Q: A leucine on one strand of the target sits where heavy- and light-chain loops meet. The target is the single-stranded DNA-binding protein of Treponema parvum, and the binder is an antibody Fv, numbered sequentially along each chain.

Target: MNKLNSTILEGNAVKKPELKLSPKGTSICVLPLAVDRYYKNASGGYDTEVSYFDVESYGKLAEFCAGAAEKGRGVRVVGRLKQNRWKTPEGENRSKIIVIAEHIEMKPLKKTDEISKNTENNSEVKEANEADSEIMQLKEAGEVTQPVF

Starting binder: VH: EVQLQESGPSLVKPSQTLSLTCSVTGDSITSDSWSWIRKFPGNKLEYMGYIFSSGITFYHPSLKSRISITRDTSKNQHYLQLSSVTTEDTATYYCANLKGEYWGEGTLVTVSA VL: DIVLTQSPATLSVTPGDSVSLSCRASQSVKNELHWYQQKSHESPRLLIKYANKLESGIPSRFSGSGSGTDFTLSINSVETEDFGMYFCQQVLYVPSTFGGGTKLEIK

Folding the sequences together gives this model.
């Protein structure tokens, strides 16, 4: 029985997301997301805490994300946490927590013609389940990939 | 055998919209992803954008405000529109599949008054 | 964008010479690098896929090597039909990018 693993984040893209293509042709998008938290400090003013999360998406969702997102774009993500684990070339065990996107929604821009060209149907793209196989292949590759024709 | 052929005007005036068609034979355009590439005088090659097999597009950031890539699956064609052209858009325009295995012959587009 | 730097810019050789063309990437592209030949007034012709895989129909005198950031296209015993431009292309990151090219010309 699967345990509950669900995460909802809203923030801004730190930079234009990277889009990669696996040798099998699967699209992979890495979106670094800044999530601000505003709080009242001890002196009565306000401070901001910023947390950074790498949001990974795959297939059609990755293609949408990479085409629509730009530095500073407002983004809402629904997904799950995943721990990636690997060994470095030196044999050291490493791990990282990422967000696997199941749904990505782009916030409106002031320049509406850019929005209309990229479509607003964020809820139509959801491809998280097939991504795990490609993530494993990418992490095993390091500098070396498994070429597939 | 997959074949690609670009078509469209060879001369476009500044501020107008450049419109090109890529006709594909030998495979369905929905079974691959396709790109538009241009070669400037001086041999610089630049990817302009992609239309993935899903129909989702990706545009080079420098062109995003002026570029549109669309397709018509019933005609097995995909299209490039580049608005507000200047003389700096003078180039040979190619269509190709994403992996670079198939290229069109290319079409020279000159932008001049 | 990933910058690909090709050297030399021009290589003047006599038919029968063996040559090597260099392509260096600004960051690792793993083995996801292609090589193209382009002659005057022609479209690019794919020679090598994924650093070292010879495309069907390309003469065996062409070969590729390298990974990560440093790549080499080798031509053993250059023939007269081999003169023209050679470009490398990285296909890992989107947008894909090309090198500035190496012109192979007759001495």
């Amino acid at each position: 029985m699967n345990k509950l693993n669900s995460t909802i984040l809203e923030g801004n893209a730190v930079k234009k997301p990277e889009l990669k293509l696996s040798p099998k042709g699967t699209s992979i998008c890495v979106l670094p997301l800044a999530v601000d938290r505003y709080y009242k400090n001890a002196s009565g003013g306000y401070d901001t805490e910023v947390s950074y999360f790498d949001v990974e998406s795959y297939g059609k969702l990755a293609e949408f994300c990479a085409g629509a997102a730009e530095k500073g774009r407002g983004v809402r993500v629904v997904g799950r946490l995943k721990q990636n684990r690997w060994k470095t070339p030196e044999g050291e065990n490493r791990s990282k927590i990422i967000v696997i996107a199941e749904h990505i929604e782009m916030k409106p821009l002031k320049k509406t013609d850019e929005i209309s060209k990229n479509t607003e149907n964020n809820s139509e793209v959801k491809e998280a389940n097939e991504a795990d196989s490609e993530i494993m292949q990418l992490k095993e590759a390091g500098e070396v990939t498994q070429p597939v024709f | 055998e997959v074949q690609l052929q670009e078509s469209g005007p060879s001369l476009v005036k500044p501020s107008q919209t450049l419109s090109l068609t890529c006709s594909v034979t030998g495979d369905s355009i929905t079974s691959d992803s396709w790109s538009w590439i241009r070669k400037f005088p001086g041999n610089k090659l630049e990817y302009m954008g992609y239309i993935f097999s899903s129909g989702i597009t990706f545009y080079h950031p420098s062109l995003k405000s002026r570029i549109s890539i669309t397709r018509d699956t019933s005609k097995n064609q995909h299209y490039l529109q580049l608005s507000s052209v200047t003389t700096e858009d003078t180039a040979t325009y190619y269509c190709a599949n994403l992996k670079g295995e198939y290229w069109g012959e290319g079409t020279l587009v000159t932008v001049s008054a | 964008d990933i910058v690909l730097t090709q050297s030399p810019a021009t290589l003047s050789v006599t038919p029968g010479d063996s040559v090597s063309l260099s392509c260096r990437a600004s960051q690792s592209v793993k083995n996801e690098l292609h090589w193209y030949q382009q002659k005057s007034h022609e479209s690019p012709r794919l020679l090598i896929k994924y650093a070292n895989k010879l495309e069907s129909g390309i003469p065996s005198r062409f070969s590729g090597s390298g990974s990560g950031t440093d790549f080499t296209l080798s031509i053993n015993s250059v023939e007269t039909e081999d003169f023209g431009m050679y470009f490398c292309q990285q296909v890992l990151y989107v947008p894909s990018t090309f090198g500035g090219g190496t012109k192979l010309e007759i001495k």

How do they fit together?

A: That leucine is Leu21. CDR-L3 of VL forms backbone hydrogen bonds with it and with the target's Leu19, while CDR-H2 of VH rests on a target helix bearing Lys60, Glu63 and Phe64. Every structure and effect here is computed, and none is confirmed by experiment. Each trial is compared with the parent, the best design so far.

Q: The first trial pairs VH F52L with VL Y93F. Phe52 packs against the target's Leu19 and Glu63, and Tyr93 against its Lys20. Could this weaken the interaction?

A: Yes, it likely weakens it greatly. The prediction finds no reliable placement for the binder, so the loss of a ring and the loss of a hydroxyl cannot be told apart.

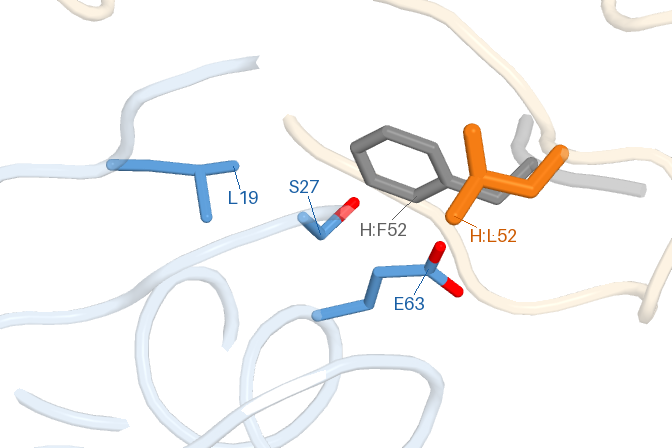
VH F52L overlaid on the parent's pose, with the old side chain gray, the new one orange, and target Leu19, Ser27 and Glu63 blue. Dashes in these pictures mark polar contacts in a single prediction; some don't hold up in repeat predictions, and the text doesn't count them.

Q: In VH S31D/I56G with VL N31D, only Ile56 has steady contacts to begin with, on the target's Lys60, Glu63 and Phe64. Does this variant show enhanced affinity?

A: No, predicted affinity is sharply diminished, and the binding mode is uncertain. Glycine plausibly strips away the helix packing, though the two added negative charges may also matter.

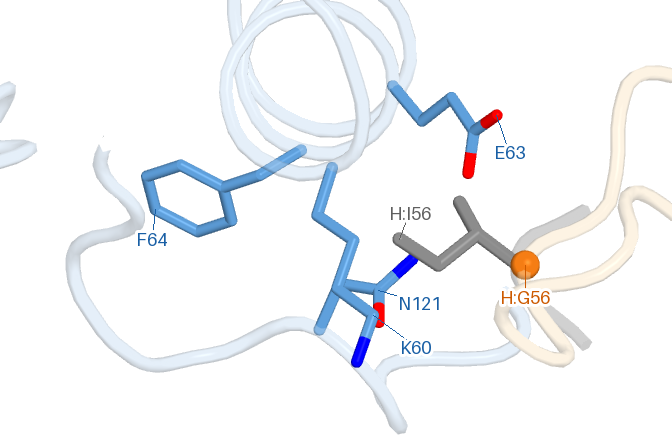
VH I56G near target Lys60, Glu63 and Phe64.

Q: VL Leu92 pairs its backbone with the target's Leu21. If the binder carried L92Y, would binding get stronger?

A: No, it is predicted to weaken severely, with no dependable docking. Tyrosine has the same backbone groups, so its bulk may keep the strands from pairing.

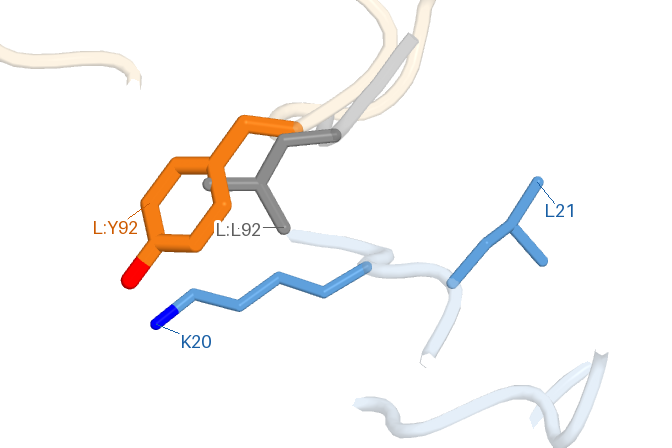
VL L92Y overlaid on the parent's pose, beside target Lys20 and Leu21.

Q: Neither VL Ser28 nor framework Lys49 steadily touches the target. Would S28N/K49W tighten or loosen the grip?

A: Loosen it considerably, in the prediction. No convincing complex forms, and the contacts do not explain why.

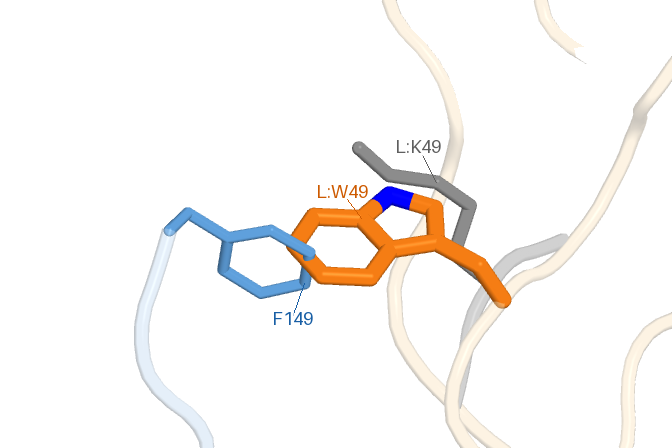
VL K49W overlaid on the parent's pose, with target Phe149.

Q: Consider VH Y59H/L98T with VL K53I. Leu98 in CDR-H3 packs on the target's Leu21, and the other two have no regular contact. Could these weaken the interaction?

A: Yes, a large loss is expected, and the binder's position is unresolved. A small, polar threonine may cover Leu21 poorly, but it is not tested alone.

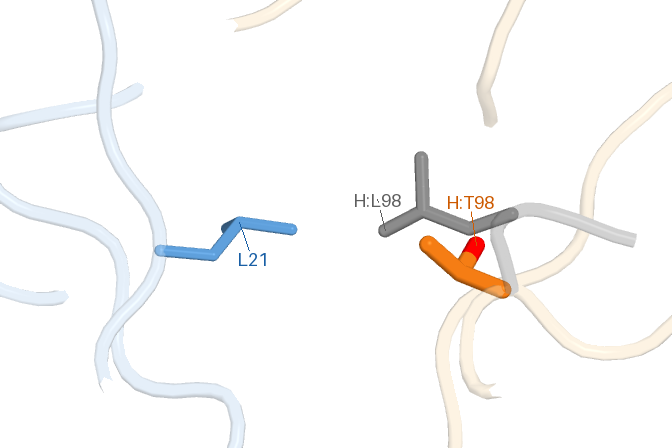
VH L98T beside target Leu21.

Q: In CDR-L1, VL Glu32 packs on the target's Pro23, while Lys30 has no lasting contact. Does K30S/E32Q show enhanced affinity?

A: Yes, predicted affinity is enhanced, and this becomes the parent. The pose shifts, and Gln32 keeps Pro23 while gaining a hydrogen bond to the Leu21 backbone. Its amide can donate a hydrogen bond where a carboxylate cannot, a likely reason, although Ser30 may contribute without touching the target.

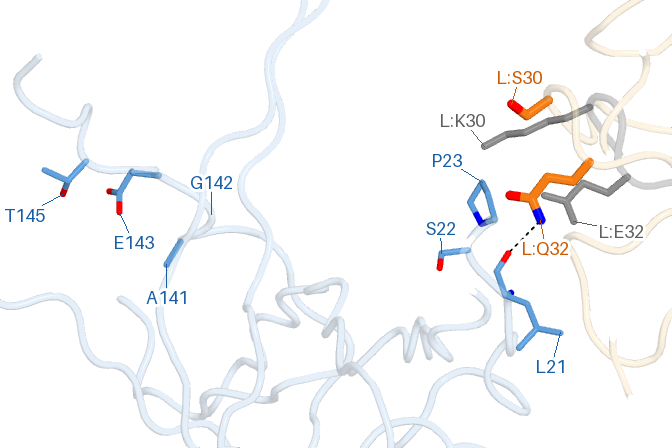
VL K30S/E32Q near target Leu21, Ser22 and Pro23.

Q: VH Phe58 grazes the target's Leu19 and Ala66, while VH Ser53 and VL Ser96 make no steady contact. If the binder carried VH S53K/F58L and VL S96L, would binding get stronger?

A: Yes, it is predicted to get stronger, and all three substitutions carry forward. Leu58 settles against the target's Ala66 and VL Leu96 reaches its Leu21, while Lys53 stays out of contact. The added nonpolar packing probably helps, though the credit cannot be divided.

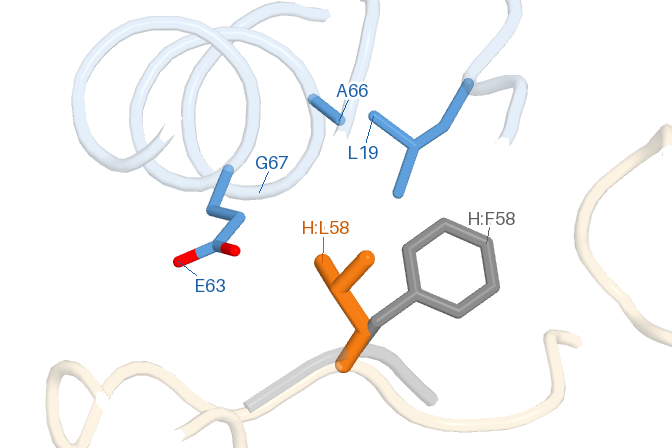
VH F58L near target Leu19, Glu63, Ala66 and Gly67.

Q: VH Phe52 now packs on the target's Glu63, VH Ser54 hydrogen-bonds to Glu63 and touches Lys60, and VL Gln32 holds Leu21 and Pro23. Would VH F52H/S54N with VL Q32F tighten or loosen the grip?

A: Loosen it greatly, as modelled. The binder shifts, bringing His52 and VH Tyr50 to the target's loop around Gly25. Asn54 only brushes target Glu127, and Phe32 touches Pro23 and Glu143 but loses the hydrogen bond. VH Ile56 and Leu58 lose helix contacts, which the new ones apparently cannot replace.

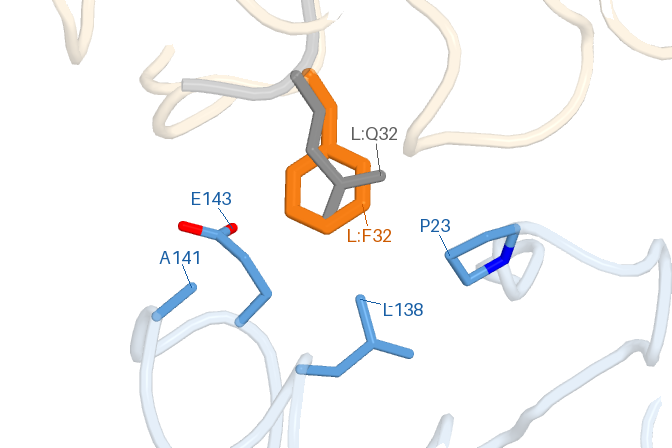
VL Q32F, with the parent overlaid on the new pose, near target Pro23 and Glu143.

Q: VH Ile56 lies on the target's Lys60, Glu63 and Phe64, and VL Gln32 bonds to its Leu21 backbone. Could VH I56N with VL Q32Y weaken the interaction?

A: Yes, it likely weakens it. Asn56 gains hydrogen bonds to Glu63 and the Lys60 backbone but leaves Phe64, and Tyr32 keeps only the Pro23 packing. The new polar bonds seem not to repay those losses.

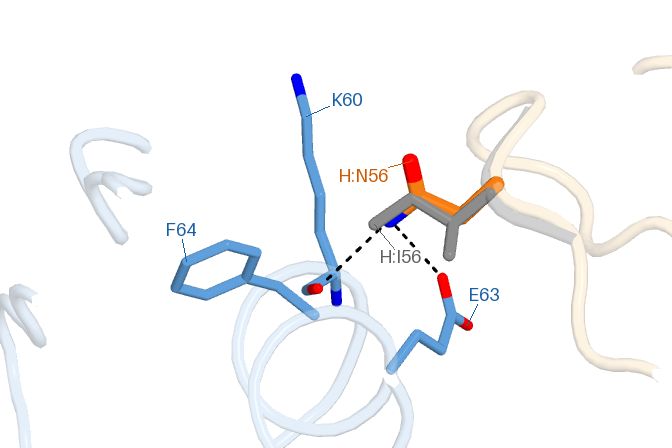
VH I56N, with the parent overlaid on the new pose, near target Lys60, Glu63 and Phe64.

Q: VH Leu98 touches the target's Leu21, and VL Tyr50 in CDR-L2 packs on Pro23 and hydrogen-bonds to its backbone. Does VH L98Y with VL Y50A show enhanced affinity?

A: No, computed affinity is much diminished. Tyr98 still meets Leu21, but Ala50 reaches nothing and the pose moves, detaching VL Gln32 and VH Leu58. Losing the ring against the proline is a plausible cause, as is crowding by Tyr98.

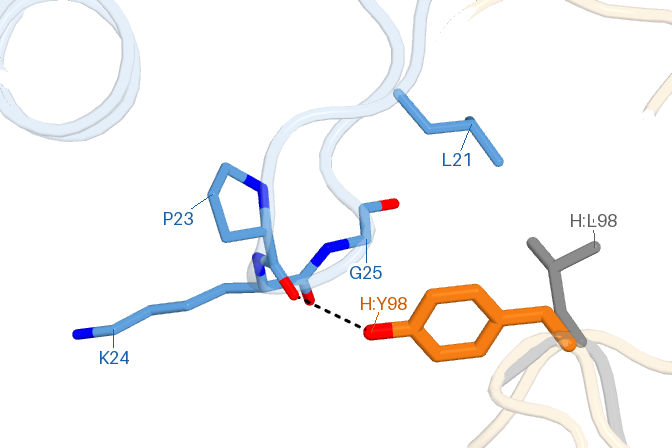
VH L98Y, with the parent overlaid on the new pose, near target Leu21, Pro23, Lys24 and Gly25.

Q: Those same two residues, on the target's Leu21 and Pro23, change again in VH L98W with VL Y50K/L92F. Leu92 bonds to the Leu21 backbone and now also packs on Lys20. Would binding get stronger?

A: No, it is expected to weaken drastically, and no trustworthy arrangement emerges. The ring at VL 92 recalls the earlier tyrosine there, but any of the three could be responsible.

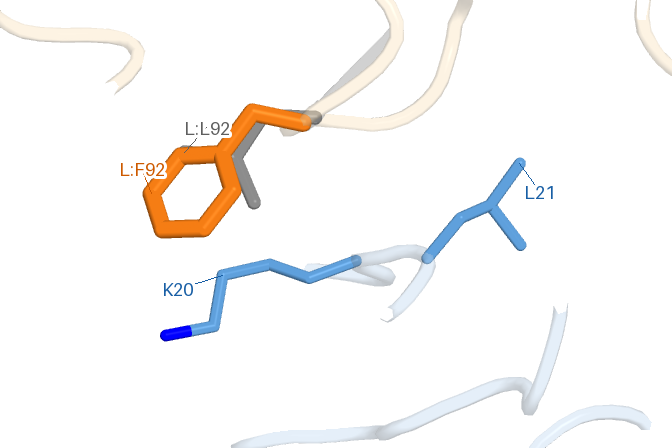
VL L92F overlaid on the parent's pose, beside target Lys20 and Leu21.

Q: VH Phe52 rests against the target's Glu63. Would F52Y alone tighten or loosen the grip?

A: Loosen it sharply, by prediction, leaving the binder without a well-defined pose. Only a hydroxyl is added, which suggests the site has no room or no partner for it.

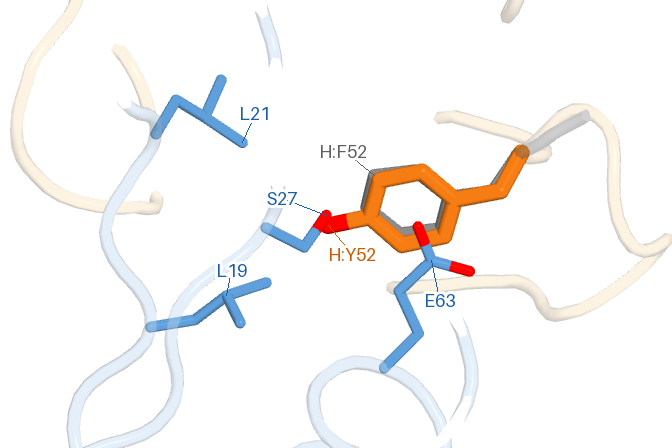
VH F52Y overlaid on the parent's pose, among target Leu19, Leu21, Ser27 and Glu63.

Q: VH Ser54 bonds to the target's Glu63, VL Tyr93 packs on its Glu18 and Lys20, and VL Val94 pairs with the Leu19 backbone while touching Leu19 and Leu21. Could VH S54D with VL Y93M/V94I weaken the interaction?

A: Yes, it likely weakens it. Asp54 trades the hydrogen bond for a negative charge next to Glu63. Met93 keeps both contacts, but Ile94 and VL Leu96 lose Leu21, and VL Leu92 loses Lys20. Repulsion and looser packing may both contribute.

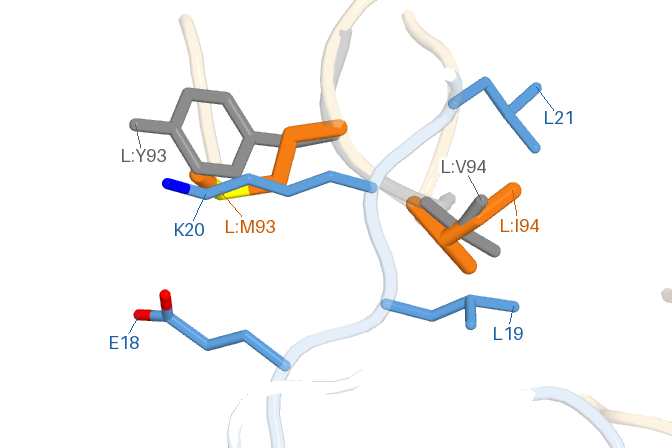
VL Y93M/V94I along target Glu18, Leu19, Lys20 and Leu21.

Q: VL Val91 in CDR-L3 only just reaches the target's Leu21. Does V91W show enhanced affinity?

A: Yes, enhanced in the prediction, making it the new parent. Trp91 packs on the target's Leu21 and Gly25, and VH Leu58 gains Leu19, though VL Val94 gives up Leu21. The broad indole probably fills space that valine leaves empty, since glycine has no side chain to obstruct it.

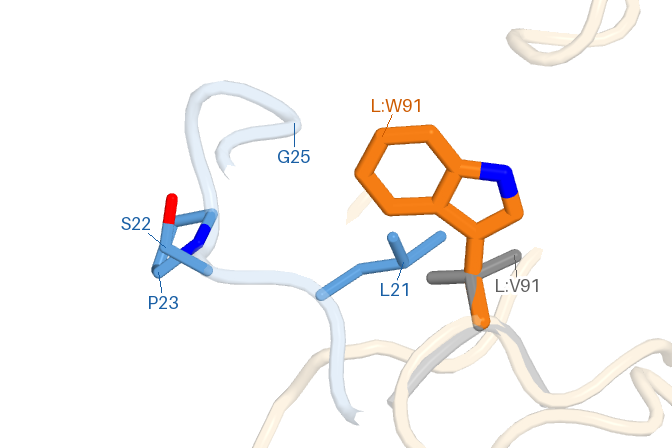
VL V91W, with the parent overlaid on the new pose, near target Leu21, Ser22, Pro23 and Gly25.

Q: With VL Trp91 on the target's Leu21 and Gly25, VH Leu98 now only skims Leu21. If the binder carried VH L98F and VL W91L, would binding get stronger?

A: No, it is predicted to weaken greatly. Phe98 packs on Leu21, but Leu91 hardly touches it, and VH Leu58, VL Leu92 and VL Leu96 each lose a contact. A ring on VH seems no replacement for the tryptophan.

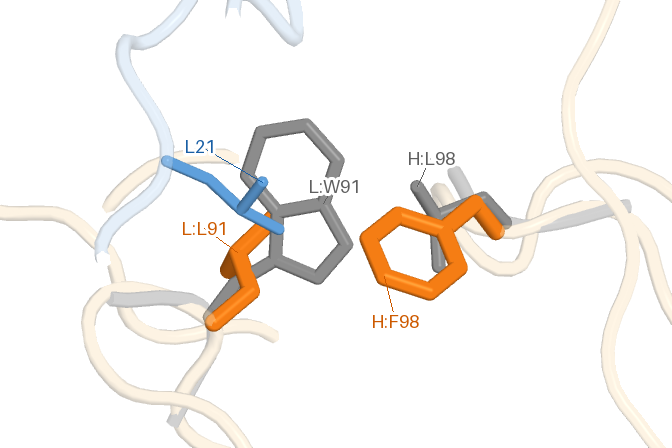
VL W91L and VH L98F, with the parent overlaid on the new pose, around target Leu21.

Q: VH Ser54 bonds to the target's Glu63, VL Gln32 bonds to its Leu21 backbone, and VL Trp91 covers Leu21 and Gly25. Would VH S54P with VL Q32L/W91Y tighten or loosen the grip?

A: Loosen it a great deal, in a prediction that cannot place the binder reliably. Two hydrogen-bonding side chains vanish and the ring shrinks, so several causes are possible.

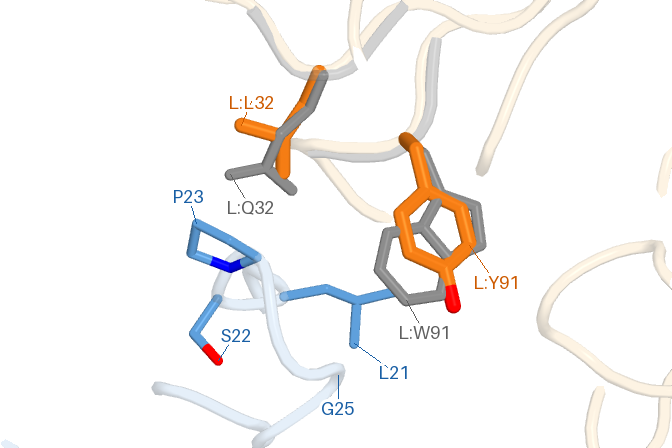
VL Q32L/W91Y overlaid on the parent's pose, near target Leu21, Ser22, Pro23 and Gly25.

Q: VH Phe52 packs on the target's Leu19 and Glu63, and VL Val94 packs on Leu19 and pairs with its backbone. Could VH F52L with VL V94L weaken the interaction?

A: Yes, a steep loss is likely, with no settled binding mode. Both substitutions reshape the packing around Leu19, and neither is isolated.

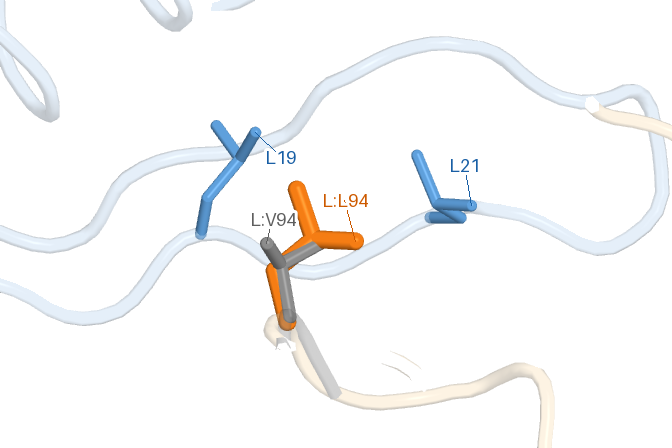
VL V94L overlaid on the parent's pose, beside target Leu19 and Leu21.

Q: Which design is best overall?

A: The one carrying VH S53K/F58L and VL K30S/E32Q/V91W/S96L. It has a confidently modelled interface and is predicted to bind far better than the starting design.

Final binder: VH: EVQLQESGPSLVKPSQTLSLTCSVTGDSITSDSWSWIRKFPGNKLEYMGYIFKSGITLYHPSLKSRISITRDTSKNQHYLQLSSVTTEDTATYYCANLKGEYWGEGTLVTVSA VL: DIVLTQSPATLSVTPGDSVSLSCRASQSVSNQLHWYQQKSHESPRLLIKYANKLESGIPSRFSGSGSGTDFTLSINSVETEDFGMYFCQQWLYVPLTFGGGTKLEIK

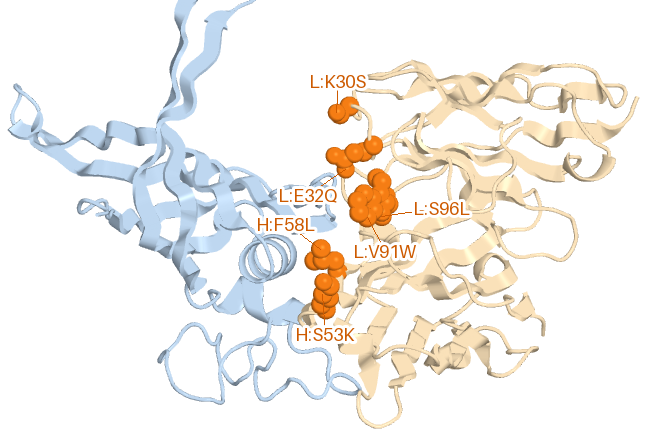
The final complex, with the target pale blue, the binder pale orange and the substituted side chains as orange spheres.

Q: What does this target want from a binder?

A: The predictions favor nonpolar cover for its Leu21 and hydrogen bonds to the exposed backbone nearby. On VL, that means Trp91 and Leu96 over Leu21, aliphatic Leu92 and Val94 pairing with the strand, and Tyr93 across the target's Glu18 and Lys20. The amide of VL Gln32 and the ring of VL Tyr50 flank the target's Pro23, each also bonding to backbone.

On VH, they favor Phe52, Ile56 and Leu58 against the target's helix and Leu19, with a small, neutral Ser54 bonding to Glu63. VH Lys64 keeps its salt bridge to the target's Glu70, though no trial probes it.

They disfavor tyrosine at VH 52 or VL 92, each tested alone. Evidence from combined substitutions also argues against an acid at VH 54, glycine or asparagine at VH 56, and replacing VH Leu98 or VL Gln32, Tyr50 or Trp91.